How does an antibody grip a surface where greasy side chains alternate with polar groups and bare backbone? That is the problem posed by a helix and neighbouring loop on this mycobacterial EthD domain-containing protein: covering the grease is favorable, but stripping water from a polar group costs energy unless a partner replaces it.

Target: MPHAIMLAFTQPTSPESEEAFNDWYSNKHIRDLVTIPGVIAATRYEIAHDVETLPGVGGPEQKYLAIYEIEGETDADLESFAETLRNALTDGTADISVHLDMTRLGASLCLPLTERLERAATTETSPA

Starting antibody Fv: VH: QVQLQQSGPELEKPGASVKISCKASGYDFTYSTINWVKQSHGKSLEWIGLILILLNLISYNQKFRGKATLTVDKSSSTAYMDLLSLTSEDSAVYFCARRDFTEPFQMYWGSGTPVTVSS VL: DIELTQSPAIMSASPGEKVTMTCSASSSVTDLHWYQQKSGTSPKRWIYDISNLDSGVPGRFSGSGSGNSYSLTISSVEAEDDATYYCQQLTSLRTTFGSGTKVEIK

Modelled complex:
Amino acid sequence: MPHAIMLAFTQPTSPESEEAFNDWYSNKHIRDLVTIPGVIAATRYEIAHDVETLPGVGGPEQKYLAIYEIEGETDADLESFAETLRNALTDGTADISVHLDMTRLGASLCLPLTERLERAATTETSPA
Amino acid sequence: QVQLQQSGPELEKPGASVKISCKASGYDFTYSTINWVKQSHGKSLEWIGLILILLNLISYNQKFRGKATLTVDKSSSTAYMDLLSLTSEDSAVYFCARRDFTEPFQMYWGSGTPVTVSS
Amino acid sequence: DIELTQSPAIMSASPGEKVTMTCSASSSVTDLHWYQQKSGTSPKRWIYDISNLDSGVPGRFSGSGSGNSYSLTISSVEAEDDATYYCQQLTSLRTTFGSGTKVEIK
């Protein structure tokens, strides 16, 4: 089974703060979060709002997404991770930029439902 | 108008505890942080910690873990700081300071609460 | 947390002199402010976002810097500038203050 994940949907407080927001998030915040017990890996994404996925299908309104792979197999494990994350913010192991828009912050913890499904590799010619 | 009204001066004995209040008015209390800052006589400013009210998230300067406890009562728009096991080194003026989500560069300071711990 | 080191701790100046004080950060910051504090009062924001003078601040004050090195300069000090000046970083919600530079006008 793949790892559980945490999704963090974020954006800066204003266009003027966007450069500082991204600098903090990419160069400090995400690095601090991977030091937290239970975090396996992290990747940041920019949401491509100018690219339509399907006609009439909306997406999240935030500009950025971070995906954290985390340890956990049950809801209780996820609750334990949430407590660990809160403690890291309380003691300063992780920090929050003044440029993060707190009113538009979204976060979710997810358990995997399937194995990782991959497209089959191209078959090479076998000897007869 | 943003107003932060702090509780009055405190005189305490070593080993006692004290609770300082900071009542906010004139703005939306939920969409702000309340910071606490210590200033000993003739000394620099030390950040103690904050409450991010929207998320009920507290963050401490590790130097003050175990010394200070921050709480909030949203219904009265009041933030509190408890100082525990007082010593003479805790004698200082304690400020609360508000930071609004919409004004990231501005902190609005209370008038300060003097705390004196008898030696 | 980001440590701010101010230098010098104390300086003396005569009216009309140029003074410069520095604030060094342990890691890069983007939002640095300066406060002036006179005894018995709350700190007053003096320069915000590195170089912007707050309302009512005399034009003889200036701020500069980037990354982890910042300065406050008074081009020609006056008696009323006798105060302690603190730098503050607000890059994160976990704010920190410098130790202060006390300016004594003789």
């Amino acid at each position: 089974m793949p790892h559980a994940i945490m999704l963090a949907f974020t954006q800066p407080t204003s266009p003027e703060s966007e450069e500082a927001f991204n600098d903090w998030y990419s160069n400090k915040h995400i690095r601090d979060l991977v030091t937290i017990p239970g975090v396996i890996a992290a990747t940041r994404y920019e949401i491509a709002h100018d690219v339509e996925t399907l006609p009439g299908v909306g997406g999240p309104e935030q500009k950025y997404l971070a995906i954290y792979e985390i340890e956990g197999e049950t809801d209780a494990d996820l609750e334990s991770f949430a407590e660990t994350l809160r403690n890291a913010l309380t003691d300063g192991t992780a920090d929050i930029s003044v440029h993060l828009d707190m009113t538009r912050l979204g976060a979710s913890l997810c358990l995997p439902l399937t194995e990782r499904l991959e497209r089959a590799a191209t078959t090479e010619t076998s000897p007869a | 108008q943003v107003q932060l009204q702090q509780s009055g001066p405190e005189l305490e004995k070593p080993g006692a505890s004290v609770k300082i209040s900071c009542k906010a008015s004139g703005y939306d209390f939920t969409y702000s942080t309340i910071n606490w800052v210590k200033q000993s006589h003739g000394k620099s400013l030390e950040w103690i910690g904050l409450i991010l009210i929207l998320l009920n998230l507290i963050s401490y300067n590790q130097k003050f873990r175990g010394k200070a406890t921050l709480t909030v009562d949203k219904s009265s728009s009041t933030a509190y700081m408890d100082l525990l096991s007082l010593t003479s080194e805790d004698s200082a003026v304690y400020f609360c300071a508000r930071r609004d989500f919409t004004e990231p560069f501005q902190m609005y300071w209370g008038s300060g609460t003097p705390v004196t711990v008898s030696s | 947390d980001i440590e701010l080191t101010q230098s010098p701790a104390i300086m003396s100046a005569s009216p009309g002199e140029k003074v410069t004080m520095t604030c060094s950060a342990s890691s890069s910051v983007t939002d640095l402010h300066w406060y002036q504090q006179k005894s018995g009062t709350s700190p007053k924001r003096w320069i915000y976002d590195i170089s912007n003078l707050d309302s009512g601040v005399p034009g003889r004050f200036s701020g500069s810097g980037s990354g982890n090195s910042y300065s406050l300069t008074i081009s020609s000090v006056e008696a009323e500038d006798d105060a302690t000046y603190y730098c503050q970083q607000l890059t994160s919600l976990r704010t920190t203050f410098g130790s202060g530079t006390k300016v004594e006008i003789k």

All structures and binding changes here are computed predictions, not observations. Numbering runs sequentially along each chain, and antibody residues are marked VH or VL. Each mutant is built from and compared with the incumbent, the leading design at that point.

## Mutant 1

Q: Is VH R99M with VL L93V harmful or helpful?

A: Harmful, the model predicts. In CDR-L3, valine keeps the backbone hydrogen bond to target I96 but loses leucine's contact with target M102. VH 99 only grazes target V98 either way. The shorter valine may be responsible, though neither change is tested alone.

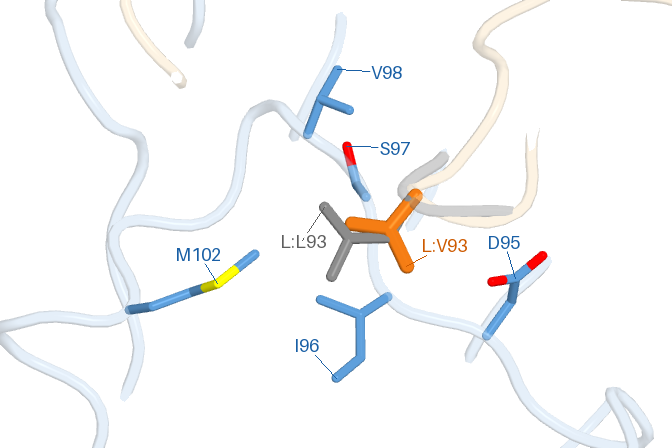
VL L93V near target I96 and M102, with the old side chain gray, the new one orange and target residues blue. Throughout, dashed lines are the polar contacts of just the one model drawn; some don't hold up in repeat predictions, and the text doesn't count them.

## Mutant 2

Q: Does VL T30D retain less affinity than the incumbent?

A: No, it is predicted to hold more, and becomes the incumbent. The CDR-L1 threonine only brushes target A20 and H99. Aspartate hydrogen-bonds to that histidine, taking over from VL D31, so its carboxylate may be better placed.

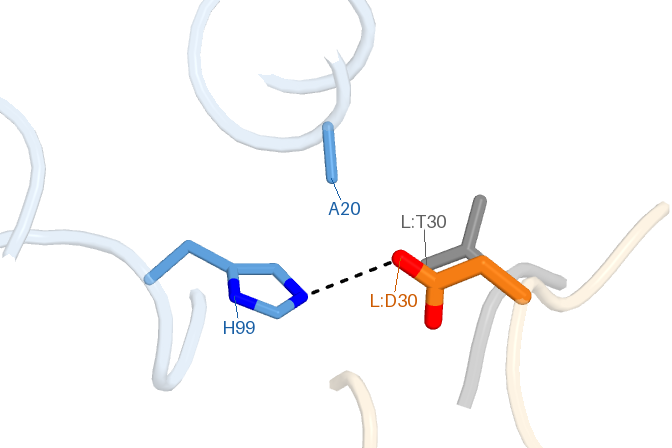
VL T30D near target A20 and H99.

## Mutant 3

Q: What does VH L52Y with VH F101L do to binding?

A: It sharply weakens predicted binding. The CDR-H2 tyrosine still meets target M102, but the CDR-H3 leucine loses that methionine and hardly reaches target T103. VH L54 also leaves M102, suggesting that poorer coverage there contributes.

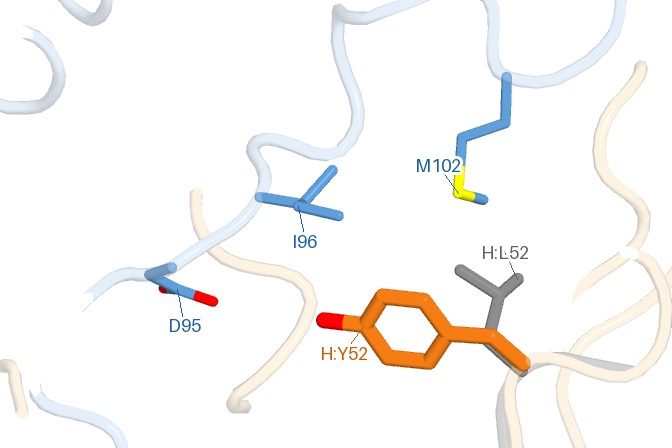
VH L52Y near target D95, I96 and M102.

## Mutant 4

Q: Is VH L57F harmful or helpful?

A: Harmful, by prediction. The CDR-H2 ring keeps target L89 and adds I96, and hydrogen bonds to target T90 appear nearby. However, VH L54 loses target M102 and VH Y60 no longer rests against T90. The extra bulk may unsettle its neighbours.

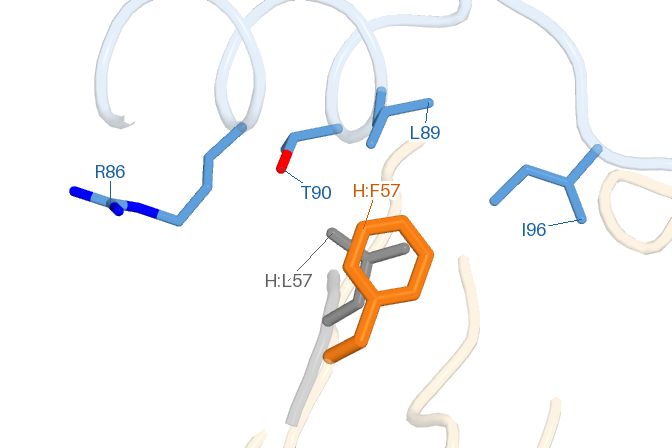
VH L57F near target R86, L89, T90 and I96.

## Mutant 5

Q: Does VH I34M with VH F101L retain less affinity?

A: Yes, it is expected to retain less. VH 34, in CDR-H1, makes no lasting target contact in either form. VH L101 keeps target M102 but drops T103, and VH L54 again leaves M102. Either change could be the cause.

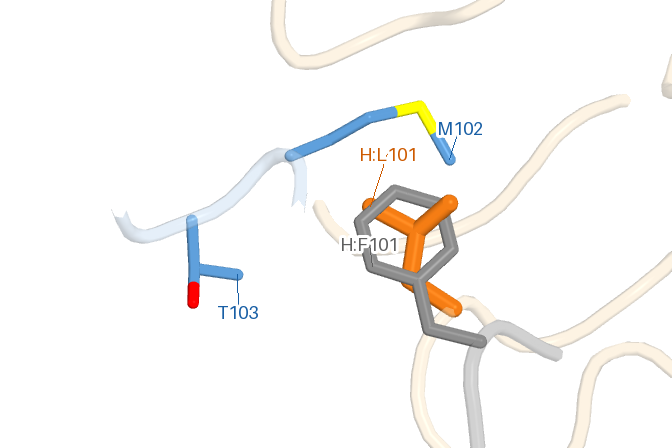
VH F101L near target M102 and T103.

## Mutant 6

Q: What does VL D31E with VL S92I do to binding?

A: It strengthens predicted binding, and both changes carry forward. The longer glutamate reaches target V98, where aspartate had no stable contact. In CDR-L3, isoleucine trades serine's hydrogen bond to target D95 for a backbone bond to I96 and contact with I96, V98 and M102. Burying those greasy side chains plausibly pays for the trade. CDR-H2 also shifts its hydrogen bonding from target L89 and T90 toward R86.

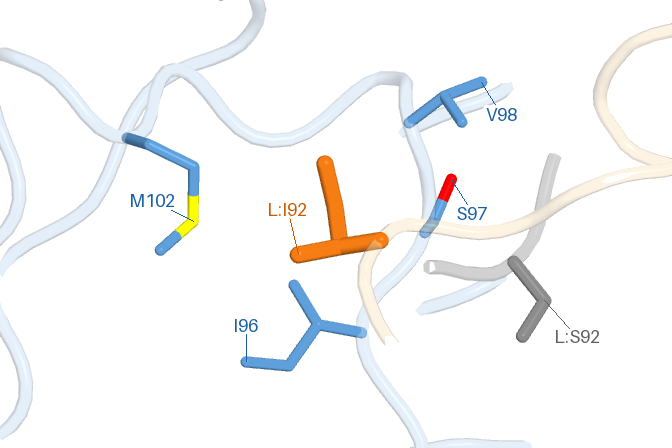
VL S92I near target I96, V98 and M102, with the old binder overlaid on the new pose.

## Mutant 7

Q: Is VH F101L alone harmful or helpful?

A: Neither, according to the model, so phenylalanine stays. Both residues lie against target M102. The ring has already lost target T103 in this incumbent, which may leave leucine less to replace than before.

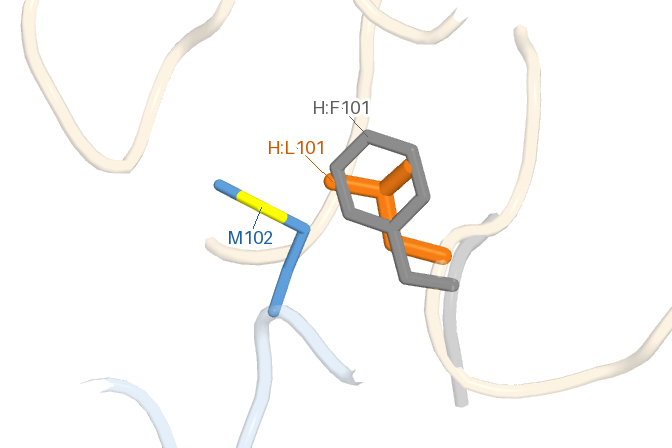
VH F101L beside target M102.

## Mutant 8

Q: Does VH I58V with VH R99N retain less affinity?

A: No, predicted affinity is about the same, and neither change is kept. VH 58 only skims target T90 either way. Asparagine gives up arginine's contact with target V98, perhaps tolerably because VL already covers that valine.

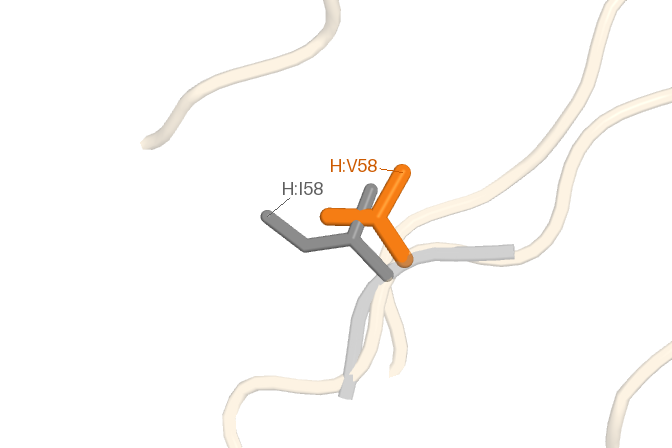
VH I58V, with no target residue close enough to draw.

## Mutant 9

Q: What does VH L55V with VH L57R do to binding?

A: It greatly weakens predicted binding. The leucines had covered target M102, R86, L89 and T90, but the mutant has no reliable modelled placement, so its contacts cannot be read. Repulsion between the new arginine and target R86 is one possibility.

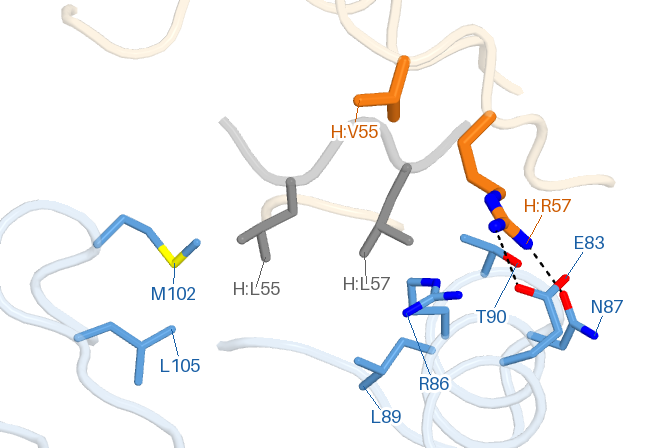
VH L55V and L57R near target R86, L89, T90 and M102.

## Mutant 10

Q: Is VH L57Y with VL D30G harmful or helpful?

A: Very harmful, the model says. Tyrosine keeps target R86 and T90 but loses L89, while VH L54 and L55 leave target M102. VL D30 had by now been hydrogen-bonding to target S97 and the V98 backbone, which glycine cannot do in its place. Both changes probably cost something.

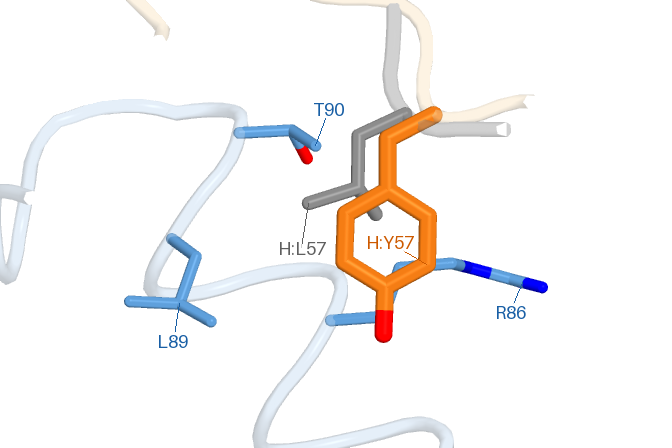
VH L57Y near target R86, L89 and T90.

## Mutant 11

Q: Does VL I92S retain less affinity?

A: Yes, it is predicted to retain less. Serine recovers its hydrogen bond to target D95 but abandons I96, V98 and M102, and CDR-H2 returns to its earlier contacts. Because VL E31 remains, this isolates the isoleucine's value and supports the hydrophobic explanation.

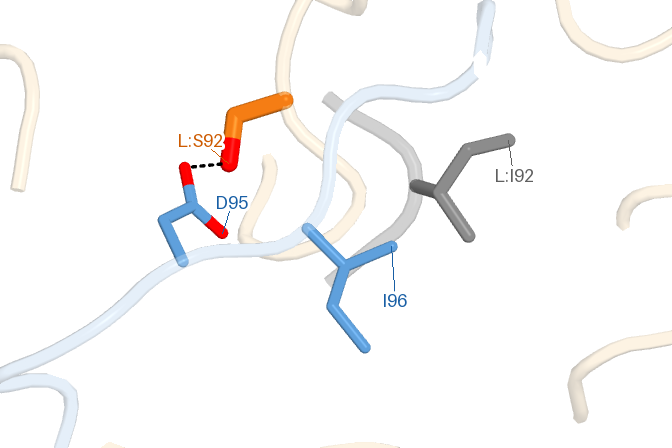
VL I92S near target D95 and I96, with the old binder overlaid on the new pose.

## Mutant 12

Q: What does VH R99F with VL L93F do to binding?

A: It strengthens predicted binding, making this the incumbent. VH F99 meets target V98 as arginine did, but without a charge. VL F93 keeps target L89 and I96, extends to T90 and makes a backbone hydrogen bond to D95. Both rings seem suited to these largely nonpolar surfaces, though the credit cannot be divided. The gain comes despite VH L52 and L55 leaving target M102.

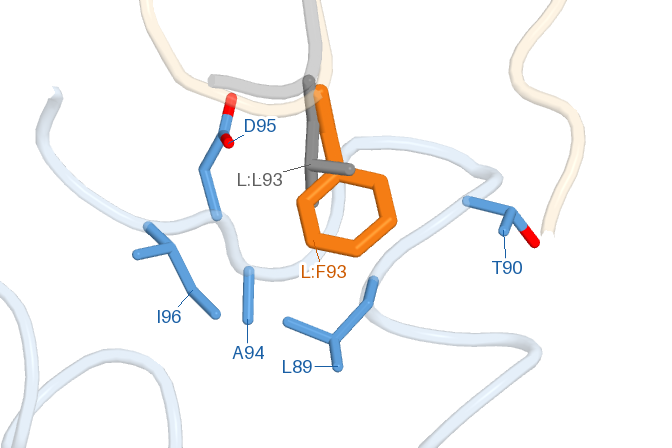
VL L93F near target L89, T90, D95 and I96.

## Mutant 13

Q: Is VH Y31N with VL F93R harmful or helpful?

A: Strongly harmful, by prediction. VH 31 touches target T103 either way. Arginine hydrogen-bonds to the backbone of target L89 and T90 but gives up the ring's snug contact with them and with I96. VL D30 also loses target S97. The new bonds probably cannot repay the lost hydrophobic cover.

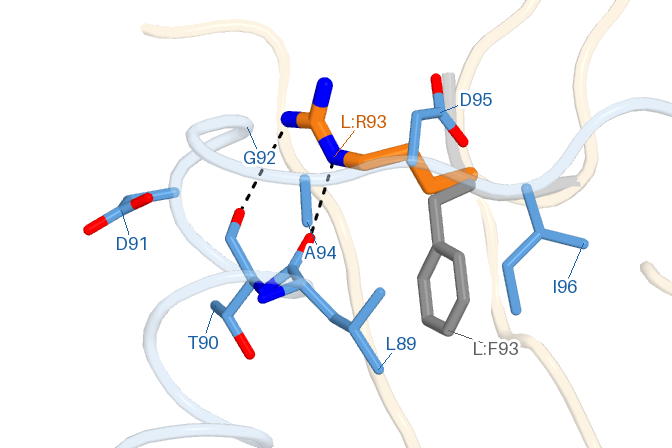
VL F93R near target L89, T90, G92, D95 and I96.

## Mutant 14

Q: Does VH Y31K retain less affinity?

A: No, it is expected to retain about the same, so tyrosine stays. Lysine also rests against target T103, suggesting that this CDR-H1 position needs no ring. That points tentatively to VL F93R as the previous mutant's problem.

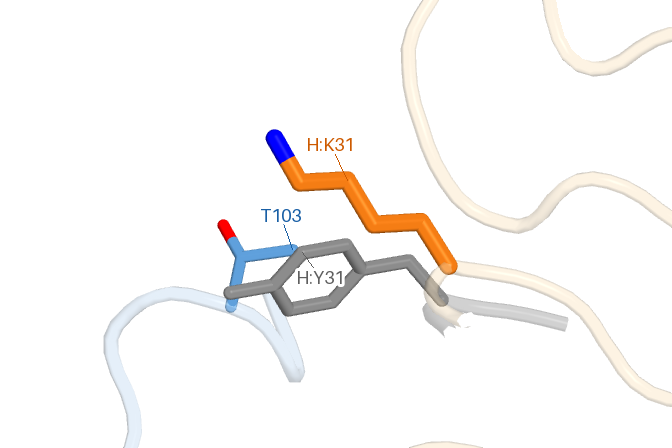
VH Y31K beside target T103.

## Mutant 15

Q: What does VL D30T with VL F93L do to binding?

A: It weakens predicted binding. Threonine loses aspartate's hydrogen bonds to target S97 and V98, while leucine keeps target L89 and I96 but falls short of T90. The result fits the earlier gains at both positions without separating them.

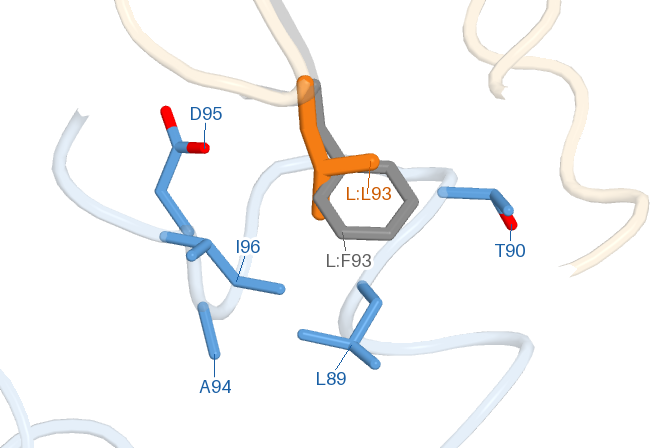
VL F93L near target L89, T90, D95 and I96.

## Mutant 16

Q: Is VH F105Y harmful or helpful?

A: Neither, the model predicts, and the incumbent stands. Tyrosine loses the CDR-H3 phenylalanine's contact with target H99, which therefore seems to contribute little.

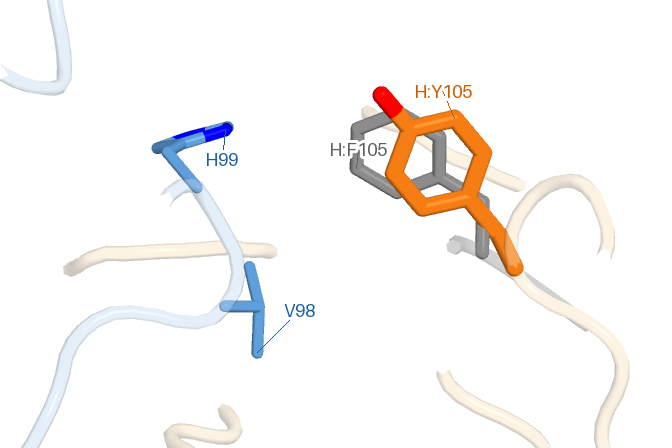
VH F105Y near target V98 and H99.

## What the target wants

The best design is mutant 12, carrying VH R99F and VL T30D, D31E, S92I and L93F. It is predicted to bind far better than the start, with a confidently modelled interface.

Final design: VH: QVQLQQSGPELEKPGASVKISCKASGYDFTYSTINWVKQSHGKSLEWIGLILILLNLISYNQKFRGKATLTVDKSSSTAYMDLLSLTSEDSAVYFCARFDFTEPFQMYWGSGTPVTVSS VL: DIELTQSPAIMSASPGEKVTMTCSASSSVDELHWYQQKSGTSPKRWIYDISNLDSGVPGRFSGSGSGNSYSLTISSVEAEDDATYYCQQLTIFRTTFGSGTKVEIK

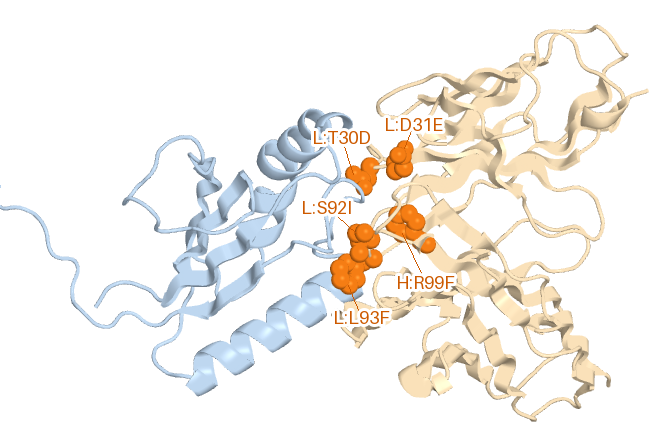
The final complex, with the target pale blue, the binder pale orange and changed side chains as orange spheres.

The predictions favor a hydrophobic CDR-L3: isoleucine at VL 92 against target I96, V98 and M102, and phenylalanine at VL 93 across L89, T90 and I96. Beside it, they favor aspartate at VL 30, hydrogen-bonding to the target loop at S97 and V98. VL E31 and VH F99 also cover V98, though neither is tested alone. VH 31, 101 and 105 each tolerate a substitution in later incumbents.

They disfavor replacing leucine at VH 57, against the target helix, with a ring or a charge, although only phenylalanine is tested singly. They also disfavor giving up hydrophobic cover at VL 92, and probably VL 93, for side-chain hydrogen bonds.